# Shaping a minibinder for a TNase-like protein from Chloroflexota

The surface this binder covers is mostly loop, bordered by a strand and a helix. It offers exposed isoleucines and a glycine, surrounded by both acidic and basic side chains. It belongs to a TNase-like domain-containing protein from Chloroflexota, and the sequence shown may be just one domain. Every structure and binding verdict here comes from computation, not from experiment.

Target sequence: MTMRYALIVLLLSLLACHSGESRVLTSEPCQTTLCCTACRPVTVGKTIDGDTIDSNEGRIRLFGIDAPEIGEPCYGEAKTELRKLSGNRIRVEEGPRSTDNFQRLLYYAYTESGESIDEHLIAKGLAEAWRRDGQHKDHLISVQKLSLRSEKGCLWK

Starting binder, 72 residues: NELVEFIVTIIEMFLQQPLGNYKQPFEFGDLRVGVLAEKTDKGTKVKIVIEDENDVQTIIFLKFDKDDNLIQ

The binder meets the target with a sheet of four strands. Its Leu36, Lys47 and Val49 gather around the target's Ile70–Gly71 loop. Its Lys23 and Arg32 pair with target acids, while its Glu27, Glu51 and Asp55 pair with target bases. Each candidate is made from the best design so far and compared with it.

## L36W

Is L36W expected to strengthen or weaken binding? It is expected to weaken it. The binder's Leu36, on the second strand, rests against target Gly71. Tryptophan keeps that contact, reaches target Glu72 and hydrogen-bonds to the backbone of target Ile70, while binder Lys23 gains a salt bridge to target Glu69. The binder also shifts, so the large ring may win its contacts at the expense of the overall fit. Leucine stays.

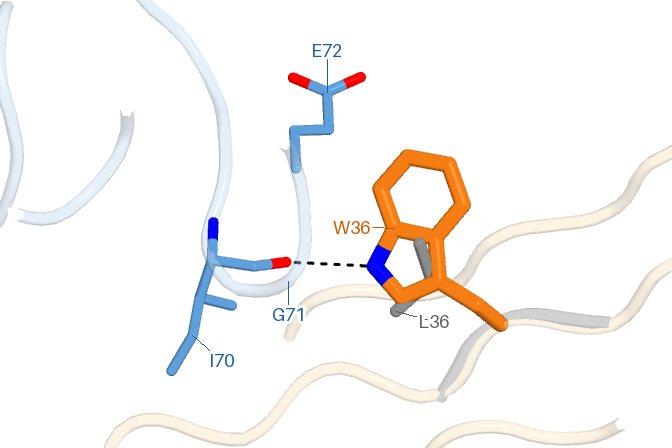
L36W beside target Ile70, Gly71 and Glu72, with the old binder laid onto the new pose; the old side chain is gray, the new one orange and the target's residues blue. Throughout, dashed lines are the polar contacts of just the one model drawn; only those that persist from model to model count as bonds in the text.

## R32V

If R32V were the only change, would binding stay the same? No, it is predicted to fall sharply. Arg32, on the binder's second strand, lies against target Ile48 and forms a salt bridge with target Asp49, despite the like charge of target Arg59 nearby. With valine, no reliable binding arrangement emerges, probably because it has neither arginine's reach nor its charge.

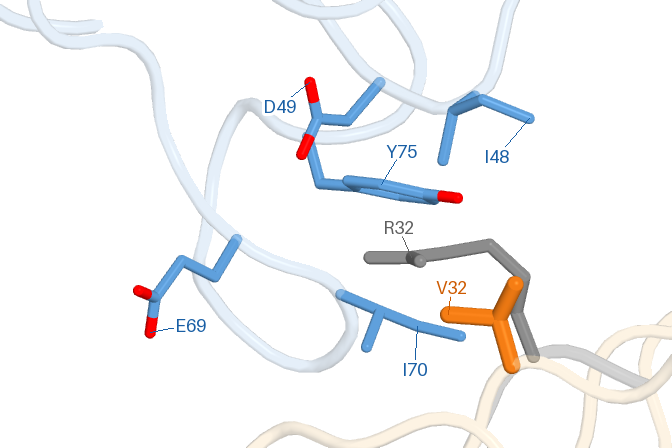
R32V with target Ile48, Asp49, Glu69, Ile70 and Tyr75.

## V33R+E51Q

Could V33R+E51Q tighten the binder's hold? No, it likely loosens it greatly. Binder Val33, on the second strand, only grazes target Ile70. Binder Glu51, on the third, contacts target Ile70 and Tyr75, hydrogen-bonds to that tyrosine and forms a salt bridge with target Lys79. The candidate cannot be placed with confidence. Glutamine gives up the negative charge and arginine adds a bulky positive group, so either could be responsible.

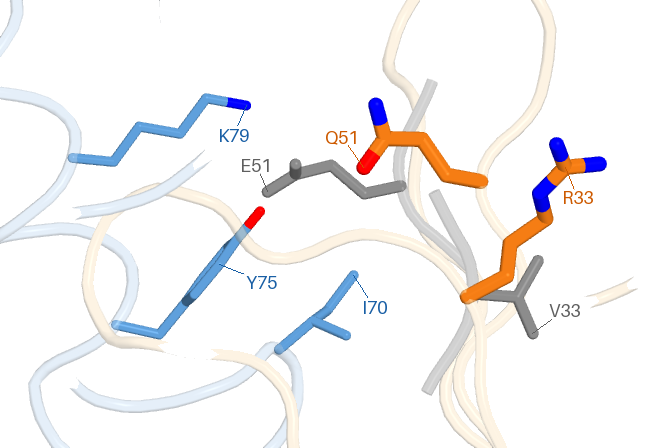
V33R+E51Q laid onto the earlier design's pose, with target Ile70, Tyr75 and Lys79.

## E53D+F61Y

Does E53D+F61Y improve, impair or maintain binding? It likely improves it. Glu53, in a binder loop, has no lasting contact with the target, but the shorter aspartate forms a salt bridge with target Lys46 as the binder settles differently. Position 61, on the fourth strand, makes no consistent contact as either residue. The new charge pair is a plausible cause, although neither replacement is tested alone. Both are carried forward in the new best design so far.

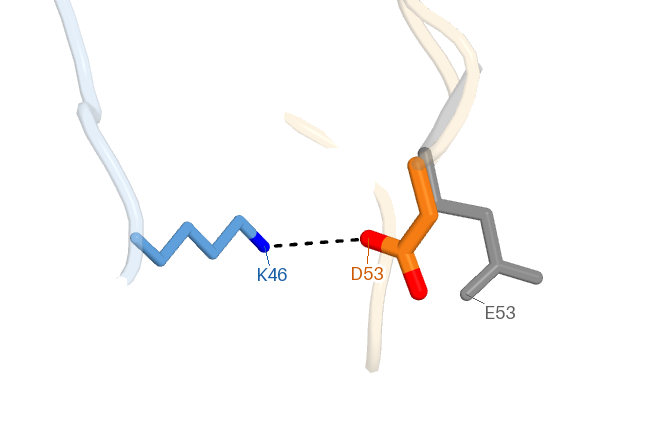
E53D, from the E53D+F61Y candidate, with target Lys46.

## E51V

Would you expect E51V to destabilise the complex? Yes, severely, and the prediction yields no dependable placement. Valine suits a strand, but it cannot reproduce binder Glu51's hydrogen bond to target Tyr75 or its salt bridge to target Lys79. Since this replacement comes alone, it suggests that the glutamate matters in its own right.

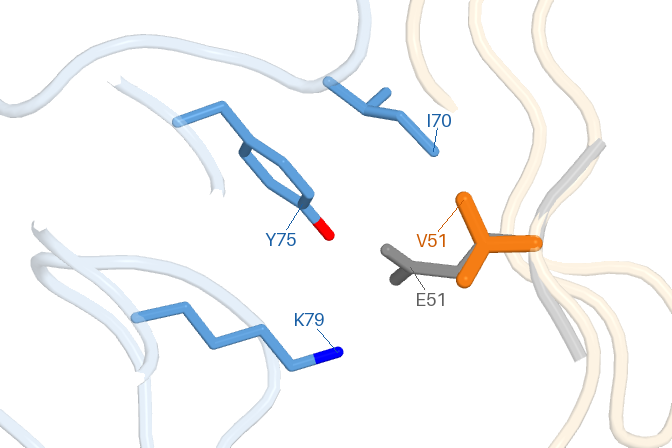
E51V laid onto the earlier design's pose, with target Ile70, Tyr75 and Lys79.

## P25D

Does P25D confer better recognition of the target? No, predicted recognition worsens. Pro25, on the binder's first strand, brushes target Glu69 and Ile70. Aspartate sits against Ile70 but brings its negative charge close to Glu69. The binder moves, and its Lys23 gains a salt bridge to Glu69, apparently too little to offset the repulsion between the acids.

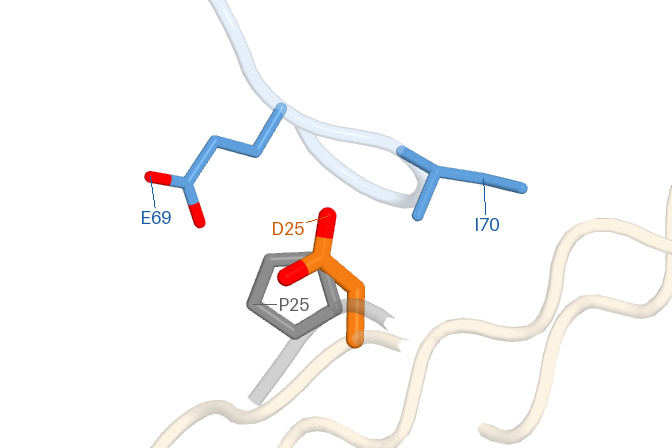
P25D with target Glu69 and Ile70.

## L36Y

Is L36Y expected to raise or lower affinity? It is expected to lower it greatly. Binder Leu36 fits against target Gly71, whereas the tyrosine candidate finds no convincing position on the target. Both aromatic replacements lose ground, suggesting that a rigid ring sits poorly against this loop. Size alone is not the explanation, since the larger tryphophan ring does less harm.

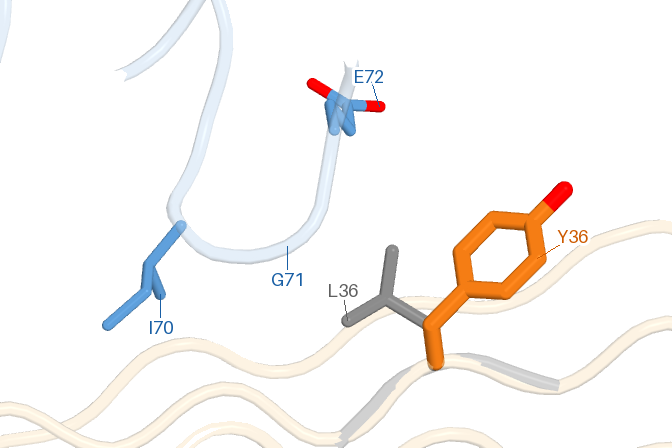
L36Y laid onto the earlier design's pose, with target Ile70, Gly71 and Glu72.

## K23A

With K23A as the only difference, would binding hold level? No, a large drop is predicted. Lys23, on the binder's first strand, lies along target Glu69 and forms a salt bridge with target Glu72. Alanine maintains neither contact, and the binder shifts. This acidic stretch seems to need a long, positively charged partner.

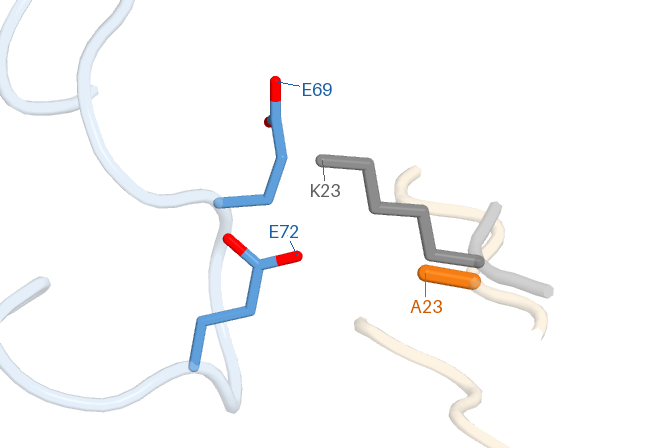
K23A with target Glu69 and Glu72.

## E51N

Could E51N boost binding? No, it likely reduces it drastically, leaving the binder's placement uncertain. Asparagine can form hydrogen bonds, but it is neutral and shorter than binder Glu51. Polarity alone appears insufficient to engage target Tyr75 and Lys79.

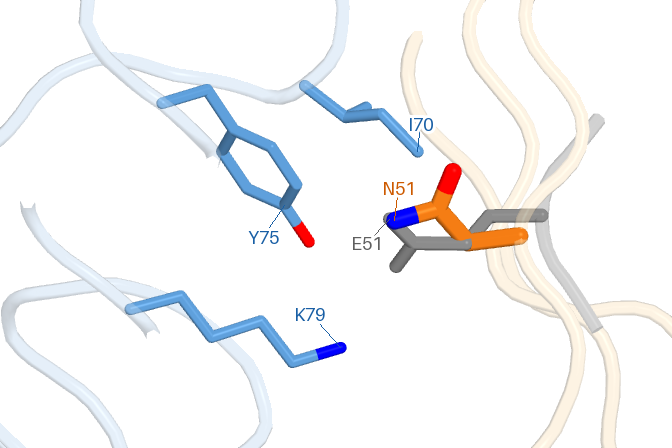
E51N with target Ile70, Tyr75 and Lys79.

## E27Q

Is E27Q likely to help, harm or preserve binding? It likely harms it. Glu27, on the binder's first strand, forms a salt bridge with target Arg59. Glutamine has nearly the same shape but only skims target Lys46, Ile48 and Arg59. Binder Lys23 picks up packing against target Glu72, and binder Pro25 against target Glu69, yet these do not seem to repay the lost charge pair.

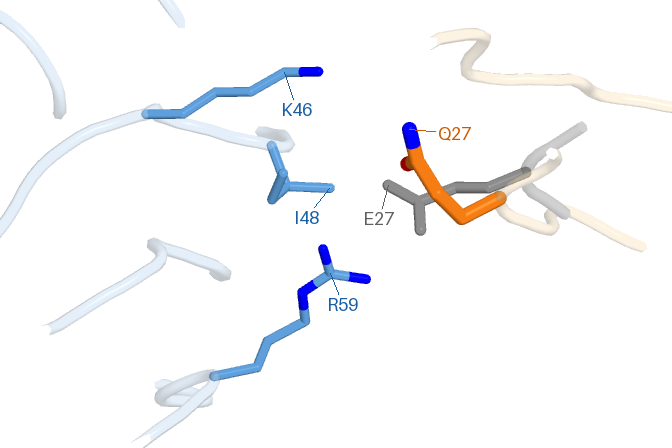
E27Q with target Lys46, Ile48 and Arg59.

## E27A

Would you expect E27A to make the complex less stable? Yes, it is likely destabilised. Alanine gives up the salt bridge to target Arg59 and has no regular contact of its own. Binder Lys23 and Pro25 gain the same packing as before. Neutral residues of quite different lengths both fall short, which points to charge as Glu27's contribution.

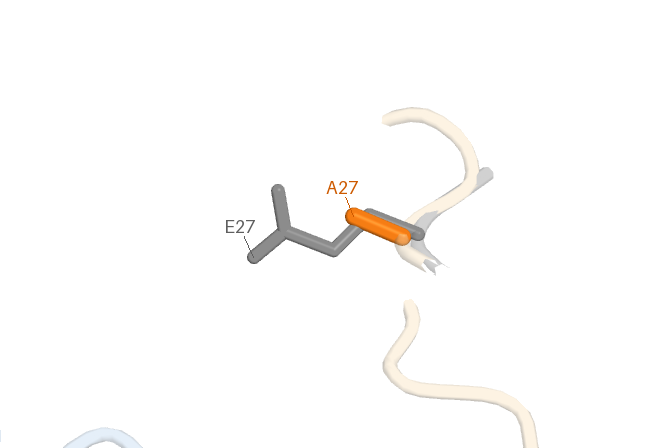
E27A, with the old binder laid onto the new pose and no target residue close enough to be drawn.

## P25L+E27P

Does P25L+E27P improve recognition? No, modelled recognition is far poorer, with no trustworthy arrangement of the complex. Leucine adds bulk where binder Pro25 lightly touches target Glu69 and Ile70. Proline at 27 removes the acid facing target Arg59 and may distort the first strand, since it lacks a backbone NH. Their separate effects cannot be told apart.

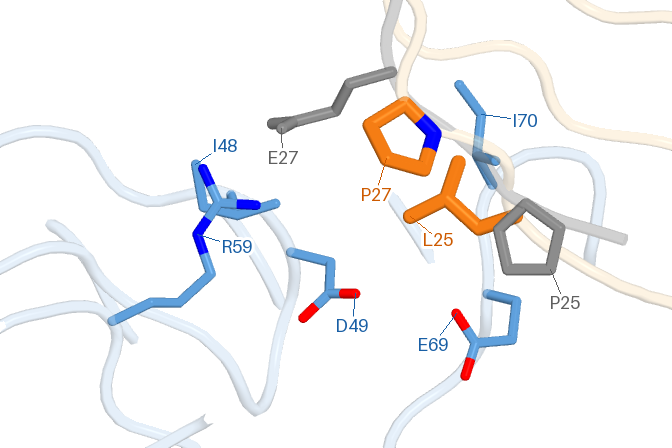
P25L+E27P laid onto the earlier design's pose, with target Ile48, Asp49, Arg59, Glu69 and Ile70.

## K47E+V49I

Is K47E+V49I expected to enhance or reduce affinity? It is expected to reduce it markedly. On the binder's third strand, Lys47 hydrogen-bonds to the backbone of target Gly71, and Val49 nestles against target Ile70 and Gly71. Glutamate cannot donate that bond and loses touch with the target, while isoleucine retains only Ile70. Binder Lys23 also stops packing against target Glu69. The grip on the loop appears to loosen, though neither replacement can be singled out.

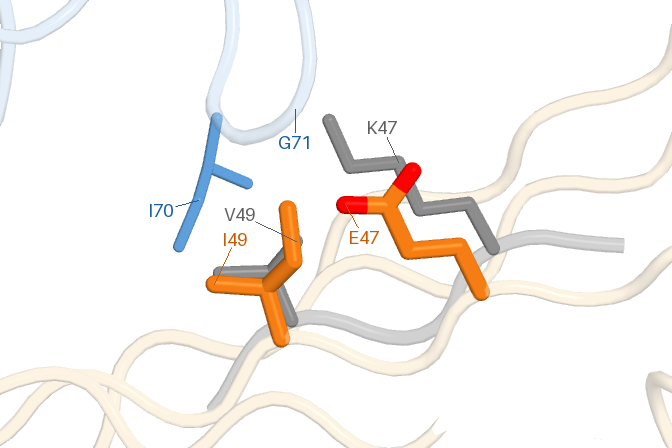
K47E+V49I with target Ile70 and Gly71.

## E51L

If only E51L were introduced, would binding be unchanged? No, it is predicted to decline steeply, and no credible complex forms. Leucine could in principle lie against target Ile70 and Tyr75, but it offers nothing to the tyrosine's hydroxyl or to target Lys79. Hydrophobic bulk seems no substitute for the binder's acid.

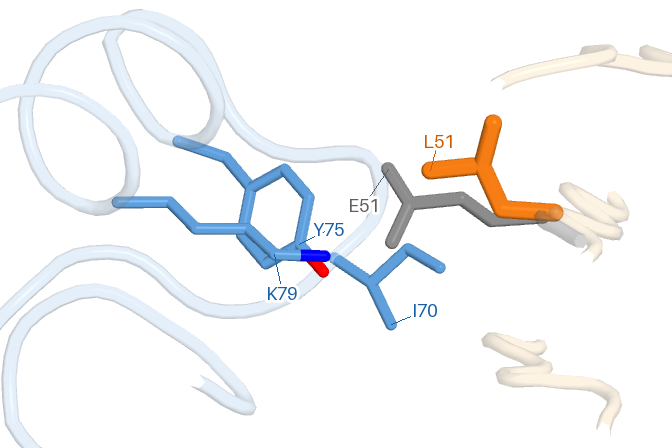
E51L laid onto the earlier design's pose, with target Ile70, Tyr75 and Lys79.

## K23R+R32Y

Could K23R+R32Y strengthen binding? No, it likely weakens it substantially. Arginine at binder position 23 keeps lysine's salt bridge to target Glu72 and adds one to target Glu69. In the best design so far, binder Arg32 lies against target Ile48 and Ile70 and pairs with target Asp49 and Glu69. Tyrosine keeps that packing, adds target Tyr75 and hydrogen-bonds to Asp49, but forfeits the salt bridges, and the binder shifts. Losing this charge would fit the R32V result, although K23R may also contribute.

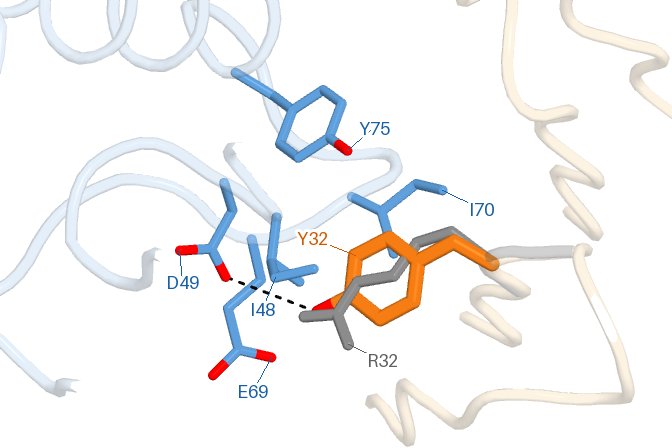
R32Y, from the K23R+R32Y candidate, with target Ile48, Asp49, Glu69, Ile70 and Tyr75.

## D30Y+E51Y

Does D30Y+E51Y improve, impair or maintain binding? It likely impairs it badly. Asp30, in a binder loop, makes only glancing contact with target Lys46, while binder Glu51 engages target Tyr75 and Lys79. With both acids turned into tyrosines, the binder has no well-defined position. Losing Glu51 could suffice, judging by the earlier candidates, so the effect of D30Y remains unknown.

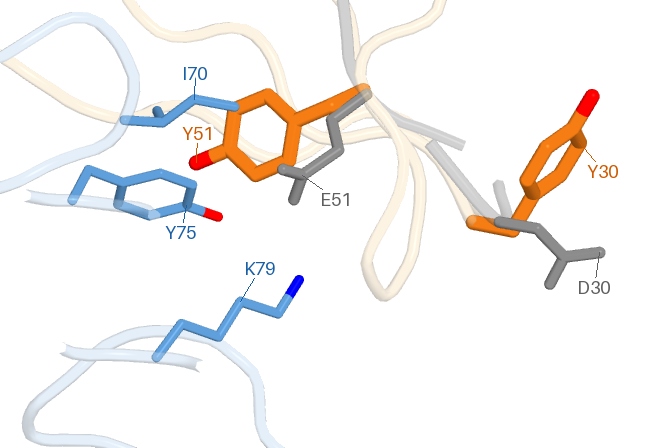
D30Y+E51Y laid onto the earlier design's pose, with target Ile70, Tyr75 and Lys79.

## Q57V

Would you expect Q57V to destabilise the complex? Yes, it is likely much less stable. Gln57, on the binder's fourth strand, scarcely meets target Tyr75, and valine makes no persistent contact. However, the binder moves, and its Arg32 loses the salt bridge to target Asp49 and ends up near the positive target Lys46 and Lys79. The damage therefore seems indirect.

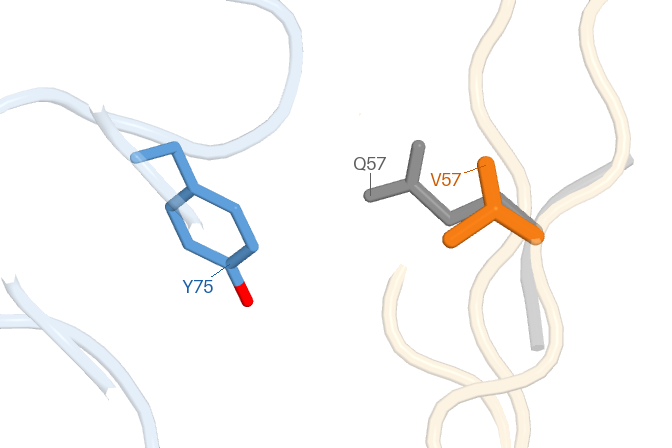
Q57V with target Tyr75.

## D55L

Does D55L give better recognition of the target? No, predicted recognition is much worse. Asp55, on the binder's fourth strand, forms salt bridges with Lys79 and Arg83 on the target's helix. Leucine merely leans on Lys79, presumably a poor exchange on such a positively charged surface.

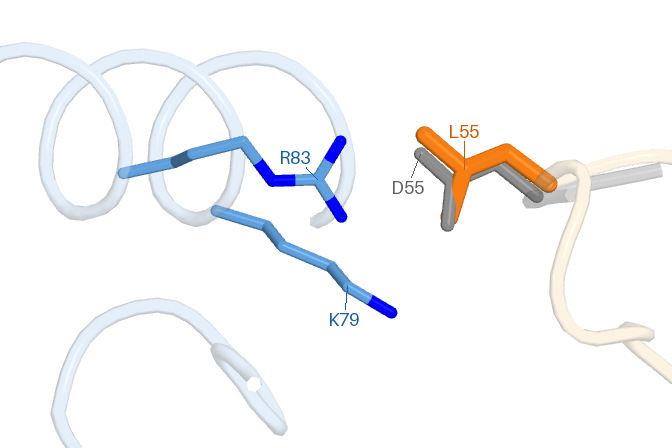
D55L with target Lys79 and Arg83.

## E38D

Is E38D expected to raise or lower affinity? It is expected to raise it, and the replacement is kept. Position 38, on the binder's second strand, has no sustained contact with the target as either glutamate or aspartate. The binder's placement changes, but the contacts do not explain the gain.

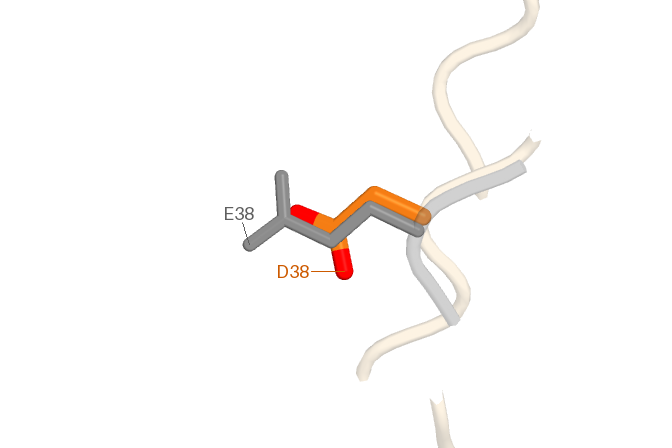
E38D, with no target residue close enough to be drawn.

## What this target wants from a binder

The best design overall carries E38D+E53D+F61Y. It is predicted to bind far better than the starting binder, with a confidently modelled interface.

Final sequence: NELVEFIVTIIEMFLQQPLGNYKQPFEFGDLRVGVLADKTDKGTKVKIVIEDDNDVQTIIYLKFDKDDNLIQ

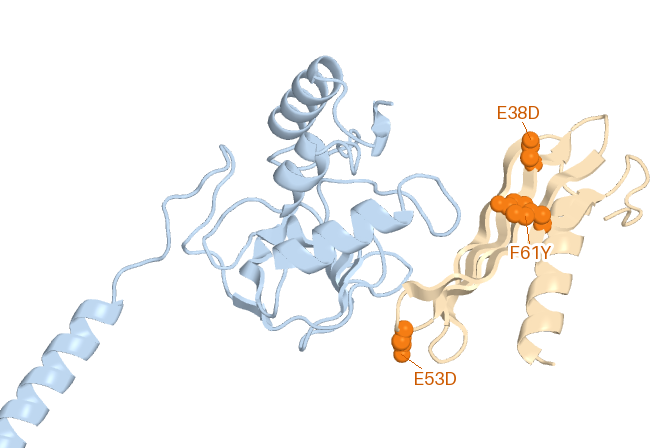
The whole final complex, with the target pale blue, the binder pale orange and the side chains that differ from the start as orange spheres.

The predictions favor matched charges around a closely fitted loop. On the binder, they favor long, positive side chains at 23 and 32, facing target Glu72 and Asp49. They favor glutamate at 51 for target Tyr75 and Lys79, aspartate at 55 for target Lys79 and Arg83, and glutamate at 27 for target Arg59. Binder Asp53 adds a partner for target Lys46, though its benefit is seen only together with Tyr61.

Against the target's Ile70–Gly71 loop, the predictions favor the binder's aliphatic Leu36 and Val49, with Lys47 donating a hydrogen bond to the backbone. They disfavor neutralising the paired charges, placing an aromatic ring at binder position 36, or putting an acid at 25 beside target Glu69. Residues with little direct contact also deserve care: binder Gln57 and Asp38 are both preferred, possibly because they influence how the whole sheet sits on the target.